Side-chain changes in a minibinder against a GIY-YIG nuclease family protein

The target is a GIY-YIG nuclease family protein from unclassified Candidatus Latescibacteria.

Target sequence: MGHRLSKDKTAPLNQGLYNLILFLKKPKTIRIGDLGEFFFPRGFYVYTGSAMRGLTRRVARHQRRHKPKRWHIDYLRAHCSLVEVKTYPTRRRLECQLNSHILRLKGAQVLVPKFGSSDCHCKAHLIWFAEGDYQRIKEELLELRIETIGSSSHSNDDLEKEENSL

Starting binder: MKKVYVESGFLFDEETDDVLAHYDKLPDGFRVSISSYIDEDKIEKLKDTGVKLSDLDTSILNSKEEVLEFFEKFAKVL

Predicted structure:
């Protein structure tokens, strides 16, 4: 509805980036595939992913709680409430840049290194925020647009410097 | 009518524990927002009850009582 990219003469783009916002009501220890077991505090978890094919189907899959586990996020989704989904239809490969914007938001914390980031220099694509931060995070995400993500000099430069260091 | 509950400003589906809607306190009222993954046919049914929604499926309400009435109408169409 509010995230439709185009009403023009072509079909809507079915590839791009997305965020899931999950809420964990009660702290618990959860196994995340081959990464191991981690303690997850109560709060909001913002996941960043991409689908270069079938974006609509990918998002619909994340809405299902019970499914065979394929990605790290599937292990966490099983224990959390789904709060919101935002999509960013685009042909550009900007998952890392989108995640970097989320990482720079006030209160962002990485609790599970390498979560969902095997193809990216980011520490993780799952970012935790305290319960009291939700309204601010929601507003930040609503304002975030693909044009801003793709033009940010901070995300690209920081990621490349980390990769080239040592 | 879908069974729901409200906690910490969120309207939860009692069966799935997923969020259906959320409200924020504003200086002069409340903003109710419906989760973007809610099927469009449910949004249209809600509009048919007389509820006004912005393009982002939000409504600005004057009181907490109006928020709870909104949630009740929403639960009836879900």
């Amino acid at each position: 509805m509010g995230h439709r990219l185009s009403k023009d003469k072509t079909a809507p783009l079915n590839q791009g980036l997305y965020n899931l916002i999950l809420f964990l009501k009660k702290p618990k220890t959860i196994r995340i595939g081959d990464l191991g077991e981690f303690f997850f505090p109560r709060g909001f978890y913002v996941y960043t992913g991409s689908a270069m094919r079938g974006l609509t189907r990918r998002v619909a899959r994340h809405q299902r709680r019970h499914k065979p586990k394929r990605w790290h996020i599937d292990y966490l989704r099983a224990h959390c409430s789904l709060v919101e989904v935002k999509t960013y239809p685009t042909r550009r490969r900007l998952e890392c840049q989108l995640n970097s914007h989320i990482l720079r938001l006030k209160g962002a914390q990485v609790l599970v290194p390498k979560f969902g980031s095997s193809d990216c220099h980011c520490k993780a694509h799952l970012i935790w925020f305290a319960e009291g931060d939700y309204q601010r995070i929601k507003e930040e995400l609503l304002e975030l647009r693909i044009e801003t993500i793709g033009s940010s000099s901070h995300s690209n430069d920081d990621l490349e410097k980390e990769e080239n260091s040592l | 009518m879908k069974k729901v509950y409200v906690e910490s400003g969120f309207l939860f589906d009692e069966e799935t524990d997923d969020v259906l809607a959320h409200y924020d306190k504003l200086p002069d009222g409340f903003r109710v927002s419906i989760s973007s993954y809610i099927d469009e046919d449910k949004i249209e049914k809600l509009k048919d009850t007389g509820v006004k929604l912005s393009d982002l499926d939000t409504s600005i309400l004057n009181s907490k009582e109006e928020v709870l009435e909104f949630f009740e109408k929403f639960a009836k169409v879900l």

All structures and binding outcomes here are computed predictions, not experimental measurements.

In round 1, introduce E7->A and D18->A and what you get is a large decline in predicted binding. The binder's D18 sits in a loop, forming salt bridges with target R65 and R77 and a hydrogen bond to the backbone of target L82. Binder E7, in the first strand, only grazes target K25 and R42. The double alanine variant cannot be placed reliably. Losing D18 is the likelier cause, though the changes come together.

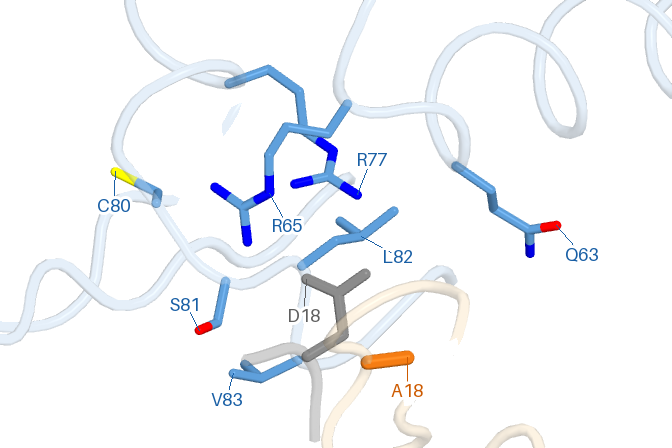
D18->A near target R65, R77 and L82, with the old side chain gray, the new one orange and target residues blue. Dashes in these pictures mark polar contacts in a single prediction; only those that persist from model to model count as bonds in the text.

In round 2, the binder with S54->P roughly matches the starting design in predicted binding. Neither serine nor proline keeps contact with the target from this loop. Elsewhere, binder Y37 gains a hydrogen bond to the backbone of target V83, without evident benefit. The starting design stays.

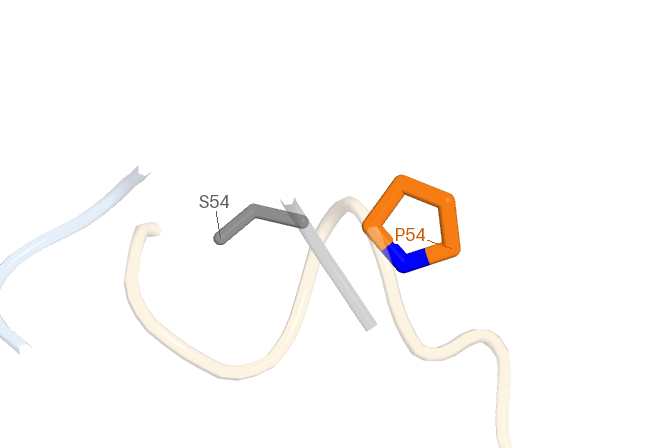
S54->P, with no target residue near enough to draw.

Once D18->S is made in round 3, the binder is predicted to grip far more loosely than the starting design, and its position on the target becomes uncertain. This time binder D18 changes alone. Serine can hydrogen bond, but it is shorter and uncharged, so it probably cannot satisfy target R65 and R77.

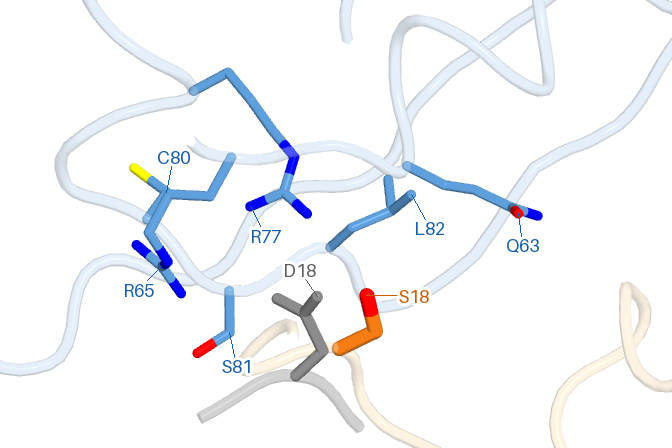
D18->S beside target Q63, R65, R77 and L82.

Introduce D57->A in round 4 and you get an improvement in predicted binding. This position in the binder's fifth strand has no lasting target contact before or after. Binder Y37 gains the hydrogen bond to target V83, but that also appears in round 2, so the contacts do not explain the gain. D57->A is carried forward in the best design so far.

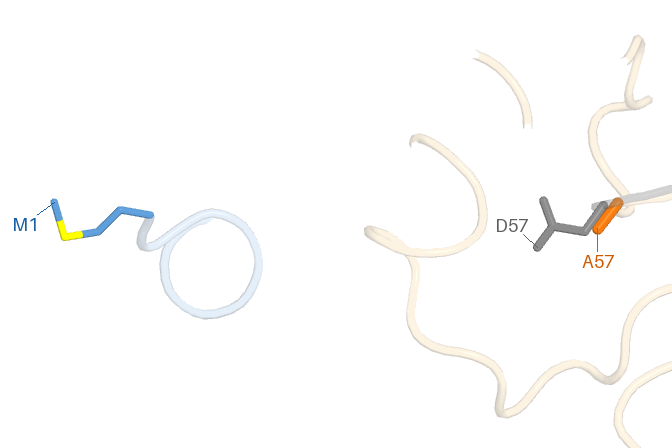
D57->A, shown with target M1.

In round 5, the binder with Y37->H is predicted to underperform the best design so far. From its loop, the tyrosine lies against target L82, V83 and E84 and hydrogen bonds to the backbone of that strand at L82 and V83. Histidine keeps only the packing against target L82, probably because its smaller ring cannot cover the same stretch.

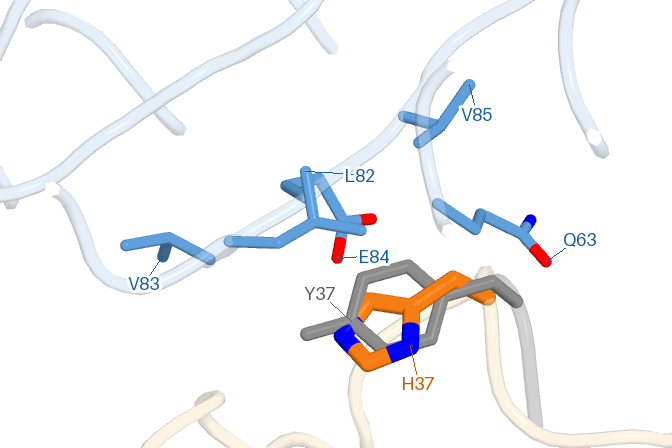
Y37->H alongside target Q63 and L82 through V85.

Once F10->K and H22->I are made in round 6, the modelled grip is looser than that of the best design so far. Binder F10, in the second strand, rests against target F44 and Y134, and binder H22, in the third, also meets Y134. The lysine contacts target F23 and F44 and forms a salt bridge with E131, while the isoleucine meets target F44, V83 and Y134. The binder shifts, gaining some loop contacts but losing others, including its D18 salt bridge to target R77. That disturbance may outweigh the gains.

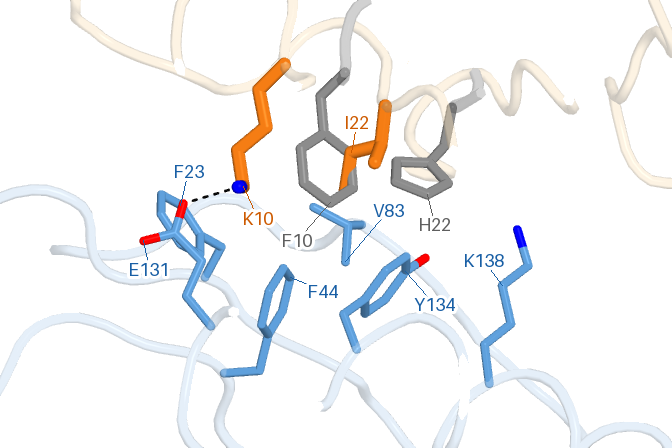
F10->K and H22->I among target F23, F44, V83, E131 and Y134.

Round 7 introduces E7->H and D18->N, and the result is a steep decline in predicted binding. Binder position 7 remains marginal to the interface. The asparagine still leans on target L82 and hydrogen bonds to target R77 and the Q63 backbone, but it forms no salt bridges. Since it is close to aspartate in size, charge looks important, although this change is not isolated.

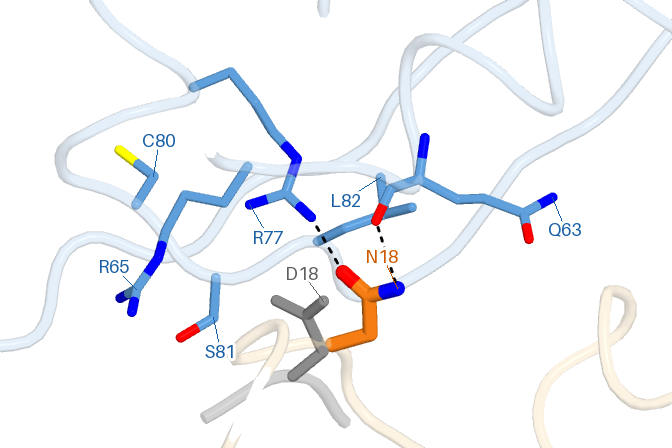
D18->N with target Q63, R65, R77 and L82.

The binder with L26->F, in round 8, falls short of the best design so far in predicted binding. The third-strand leucine just brushes target Q135, and the bulkier phenylalanine finds no stable partner. Binder Y37 loses its hydrogen bond to target V83, so the effect may be indirect.

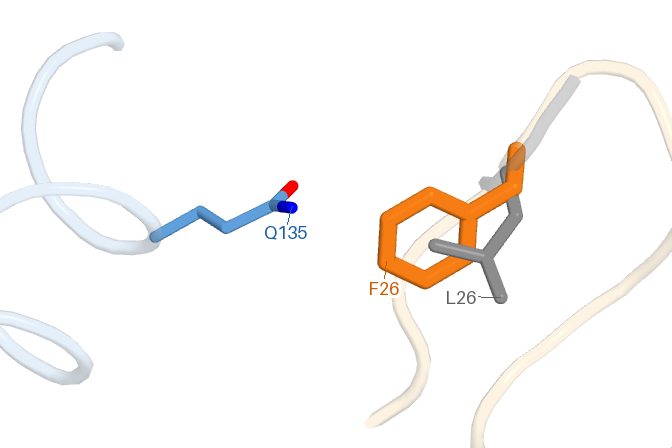
L26->F near target Q135.

With D18->Y and V19->I made in round 9, the binder is expected to hold far more loosely than the best design so far. Binder V19 pairs backbone to backbone with target L82 and nestles against V83, right beside the D18 salt bridges. No dependable bound arrangement emerges for the variant. A bulky neutral ring probably suits the target arginines poorly, and the larger isoleucine may contribute.

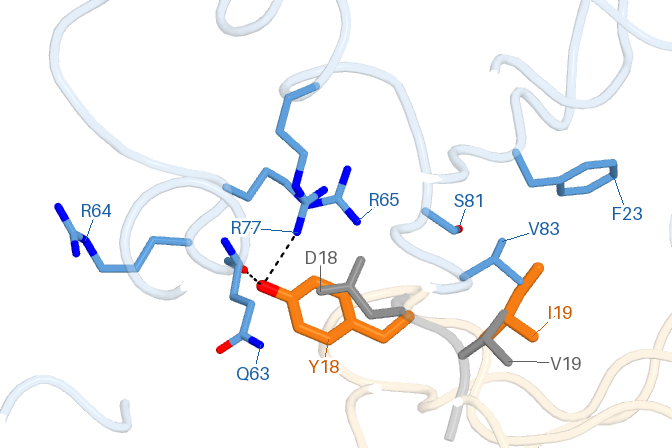
D18->Y and V19->I near target R65, R77, S81 and V83.

Introduce I34->V and D39->S in round 10 and you get essentially no shift in predicted binding. The fourth-strand isoleucine only skims target E84, so little seems lost when the shorter valine lets go. Binder loop position 39 makes no persistent contact either way. Neither change is kept.

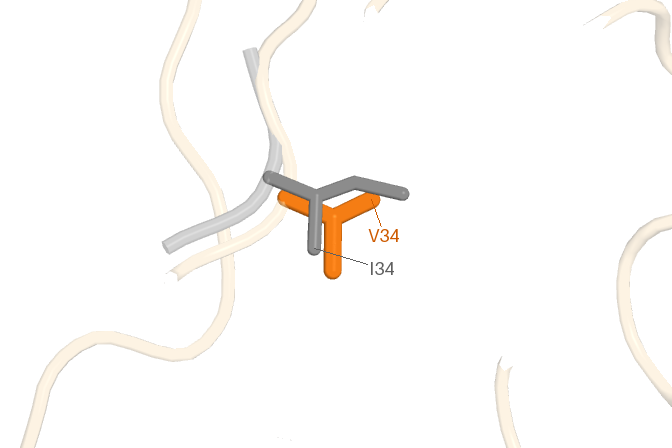
I34->V, with no target residue within drawing distance.

In round 11, the binder with F12->L trails far behind the best design so far in predicted binding. The second-strand phenylalanine presses against target F23 and K25, and with leucine the binder has no convincing placement. Hydrophobicity alone seems insufficient. A broad, flat ring probably fits better against an aromatic neighbour and a lysine's carbon chain.

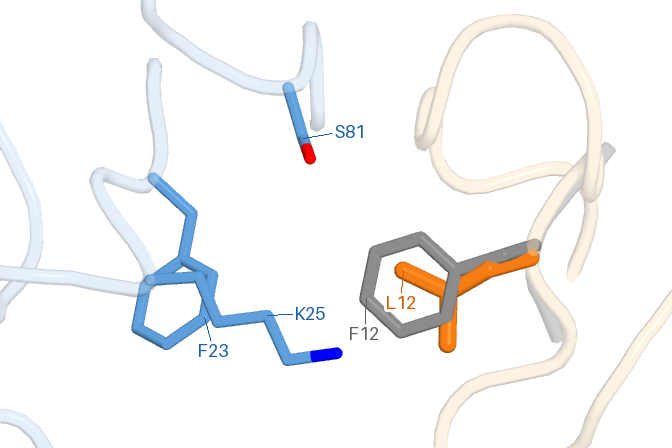
F12->L facing target F23, K25 and S81.

Once D39->V is made in round 12, the computed grip is weaker than that of the best design so far. Neither residue holds a target contact, but hydrogen bonds vanish between binder S33 and target K138 and between binder Y37 and target V83. Serine appears tolerated here in round 10, so valine's branched, greasy side chain may trouble the loop more than the loss of charge does.

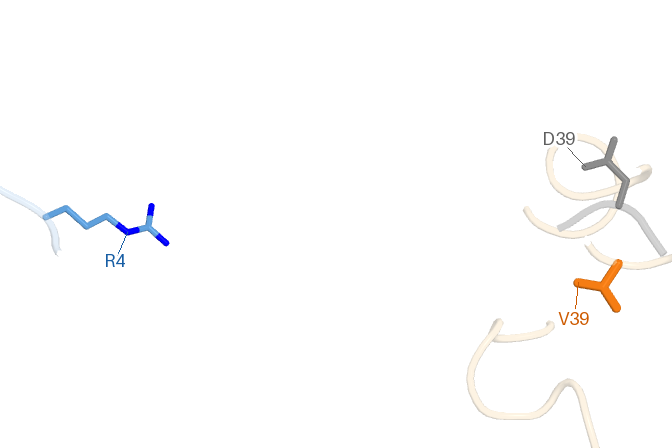
D39->V, shown with target R4.

Put in Y5->W and D17->P for round 13 and predicted binding drops sharply. Binder Y5, in the first strand, hydrogen bonds to target K25. Binder D17 forms a salt bridge with that lysine and a backbone hydrogen bond to target S81. Afterwards the binding geometry is uncertain. Tryptophan lacks the hydroxyl, and proline removes both the charge and the backbone NH, so either could be responsible.

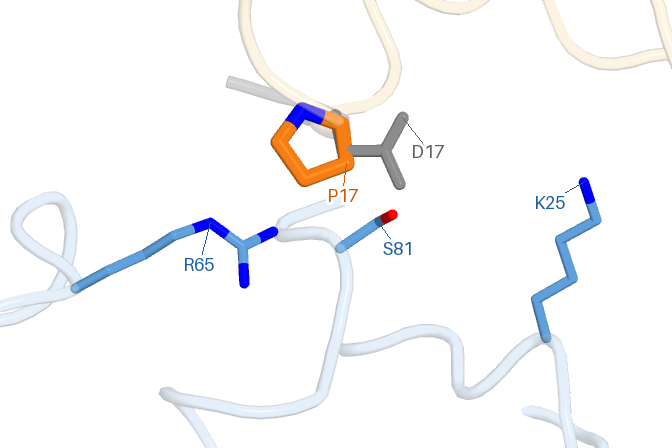
D17->P near target K25, R65 and S81.

In round 14, the binder with E7->Y and H22->I is predicted to underperform the best design so far by a wide margin. The tyrosine settles against target K25 and hydrogen bonds to R42, and the isoleucine preserves contact with target Y134. However, binder D24 loses its salt bridge to target K138, and binder Y37 its hydrogen bond to target V83. These losses may matter, even though a repulsion between binder R31 and target K138 also goes. Neither change can be singled out.

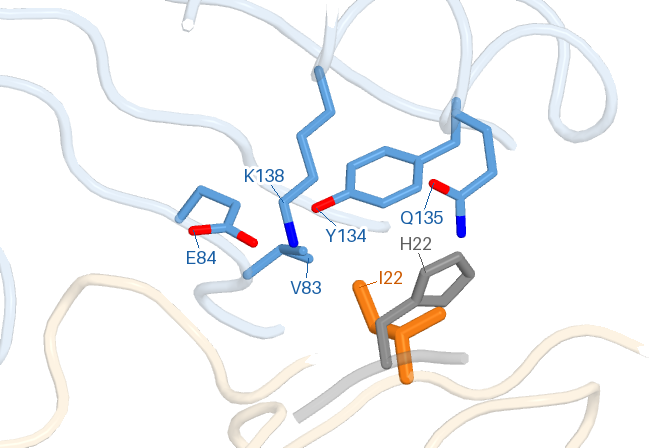
H22->I beside target V83, Y134 and K138.

Once S35->P and L56->D are made in round 15, the binder is predicted to grip more tightly than the best design so far, and both changes are kept. The serine's hydrogen bond to the backbone of target V83 gives way to glancing proline contacts with V83 and E84. Binder loop position 56 has no sustained target contact in either form. Proline might stiffen the loop carrying binder S36 and Y37, but the contacts do not explain the gain or say which change produces it.

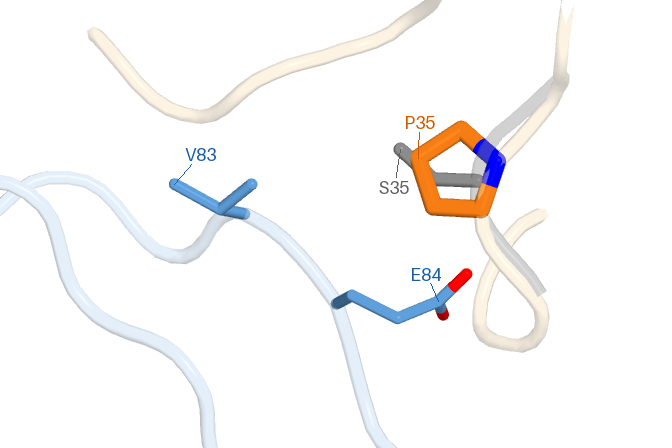
S35->P next to target V83 and E84.

The best design overall carries S35->P, L56->D and D57->A. It is predicted to bind far better than the start, and its interface is modelled with confidence.

Final binder: MKKVYVESGFLFDEETDDVLAHYDKLPDGFRVSIPSYIDEDKIEKLKDTGVKLSDDATSILNSKEEVLEFFEKFAKVL

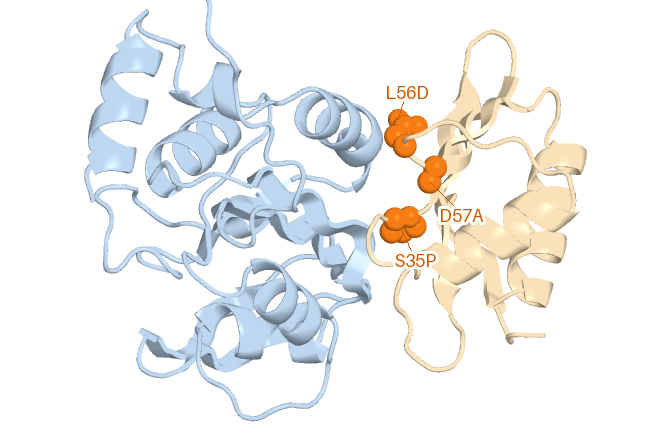
The whole final complex, with the target pale blue, the binder pale orange and side chains that differ from the start as orange spheres.

The predictions favor a binder whose loops hold the target strand from S81 to V85, using binder D17, D18, V19, S36 and Y37. The clearest preferences are aspartate at binder position 18 for target R65 and R77, phenylalanine at 12 for target F23 and K25, and tyrosine at 37 along the strand. Paired changes give weaker support for keeping the binder's aromatic Y5 and F10, acidic D17 and H22.

They also favor alanine at binder position 57, and proline at 35 together with aspartate at 56, for reasons that remain unclear. They argue against neutral residues at 18, smaller side chains at 12 or 37, phenylanine at 26, valine at 39, and new contacts that come at the cost of existing salt bridges.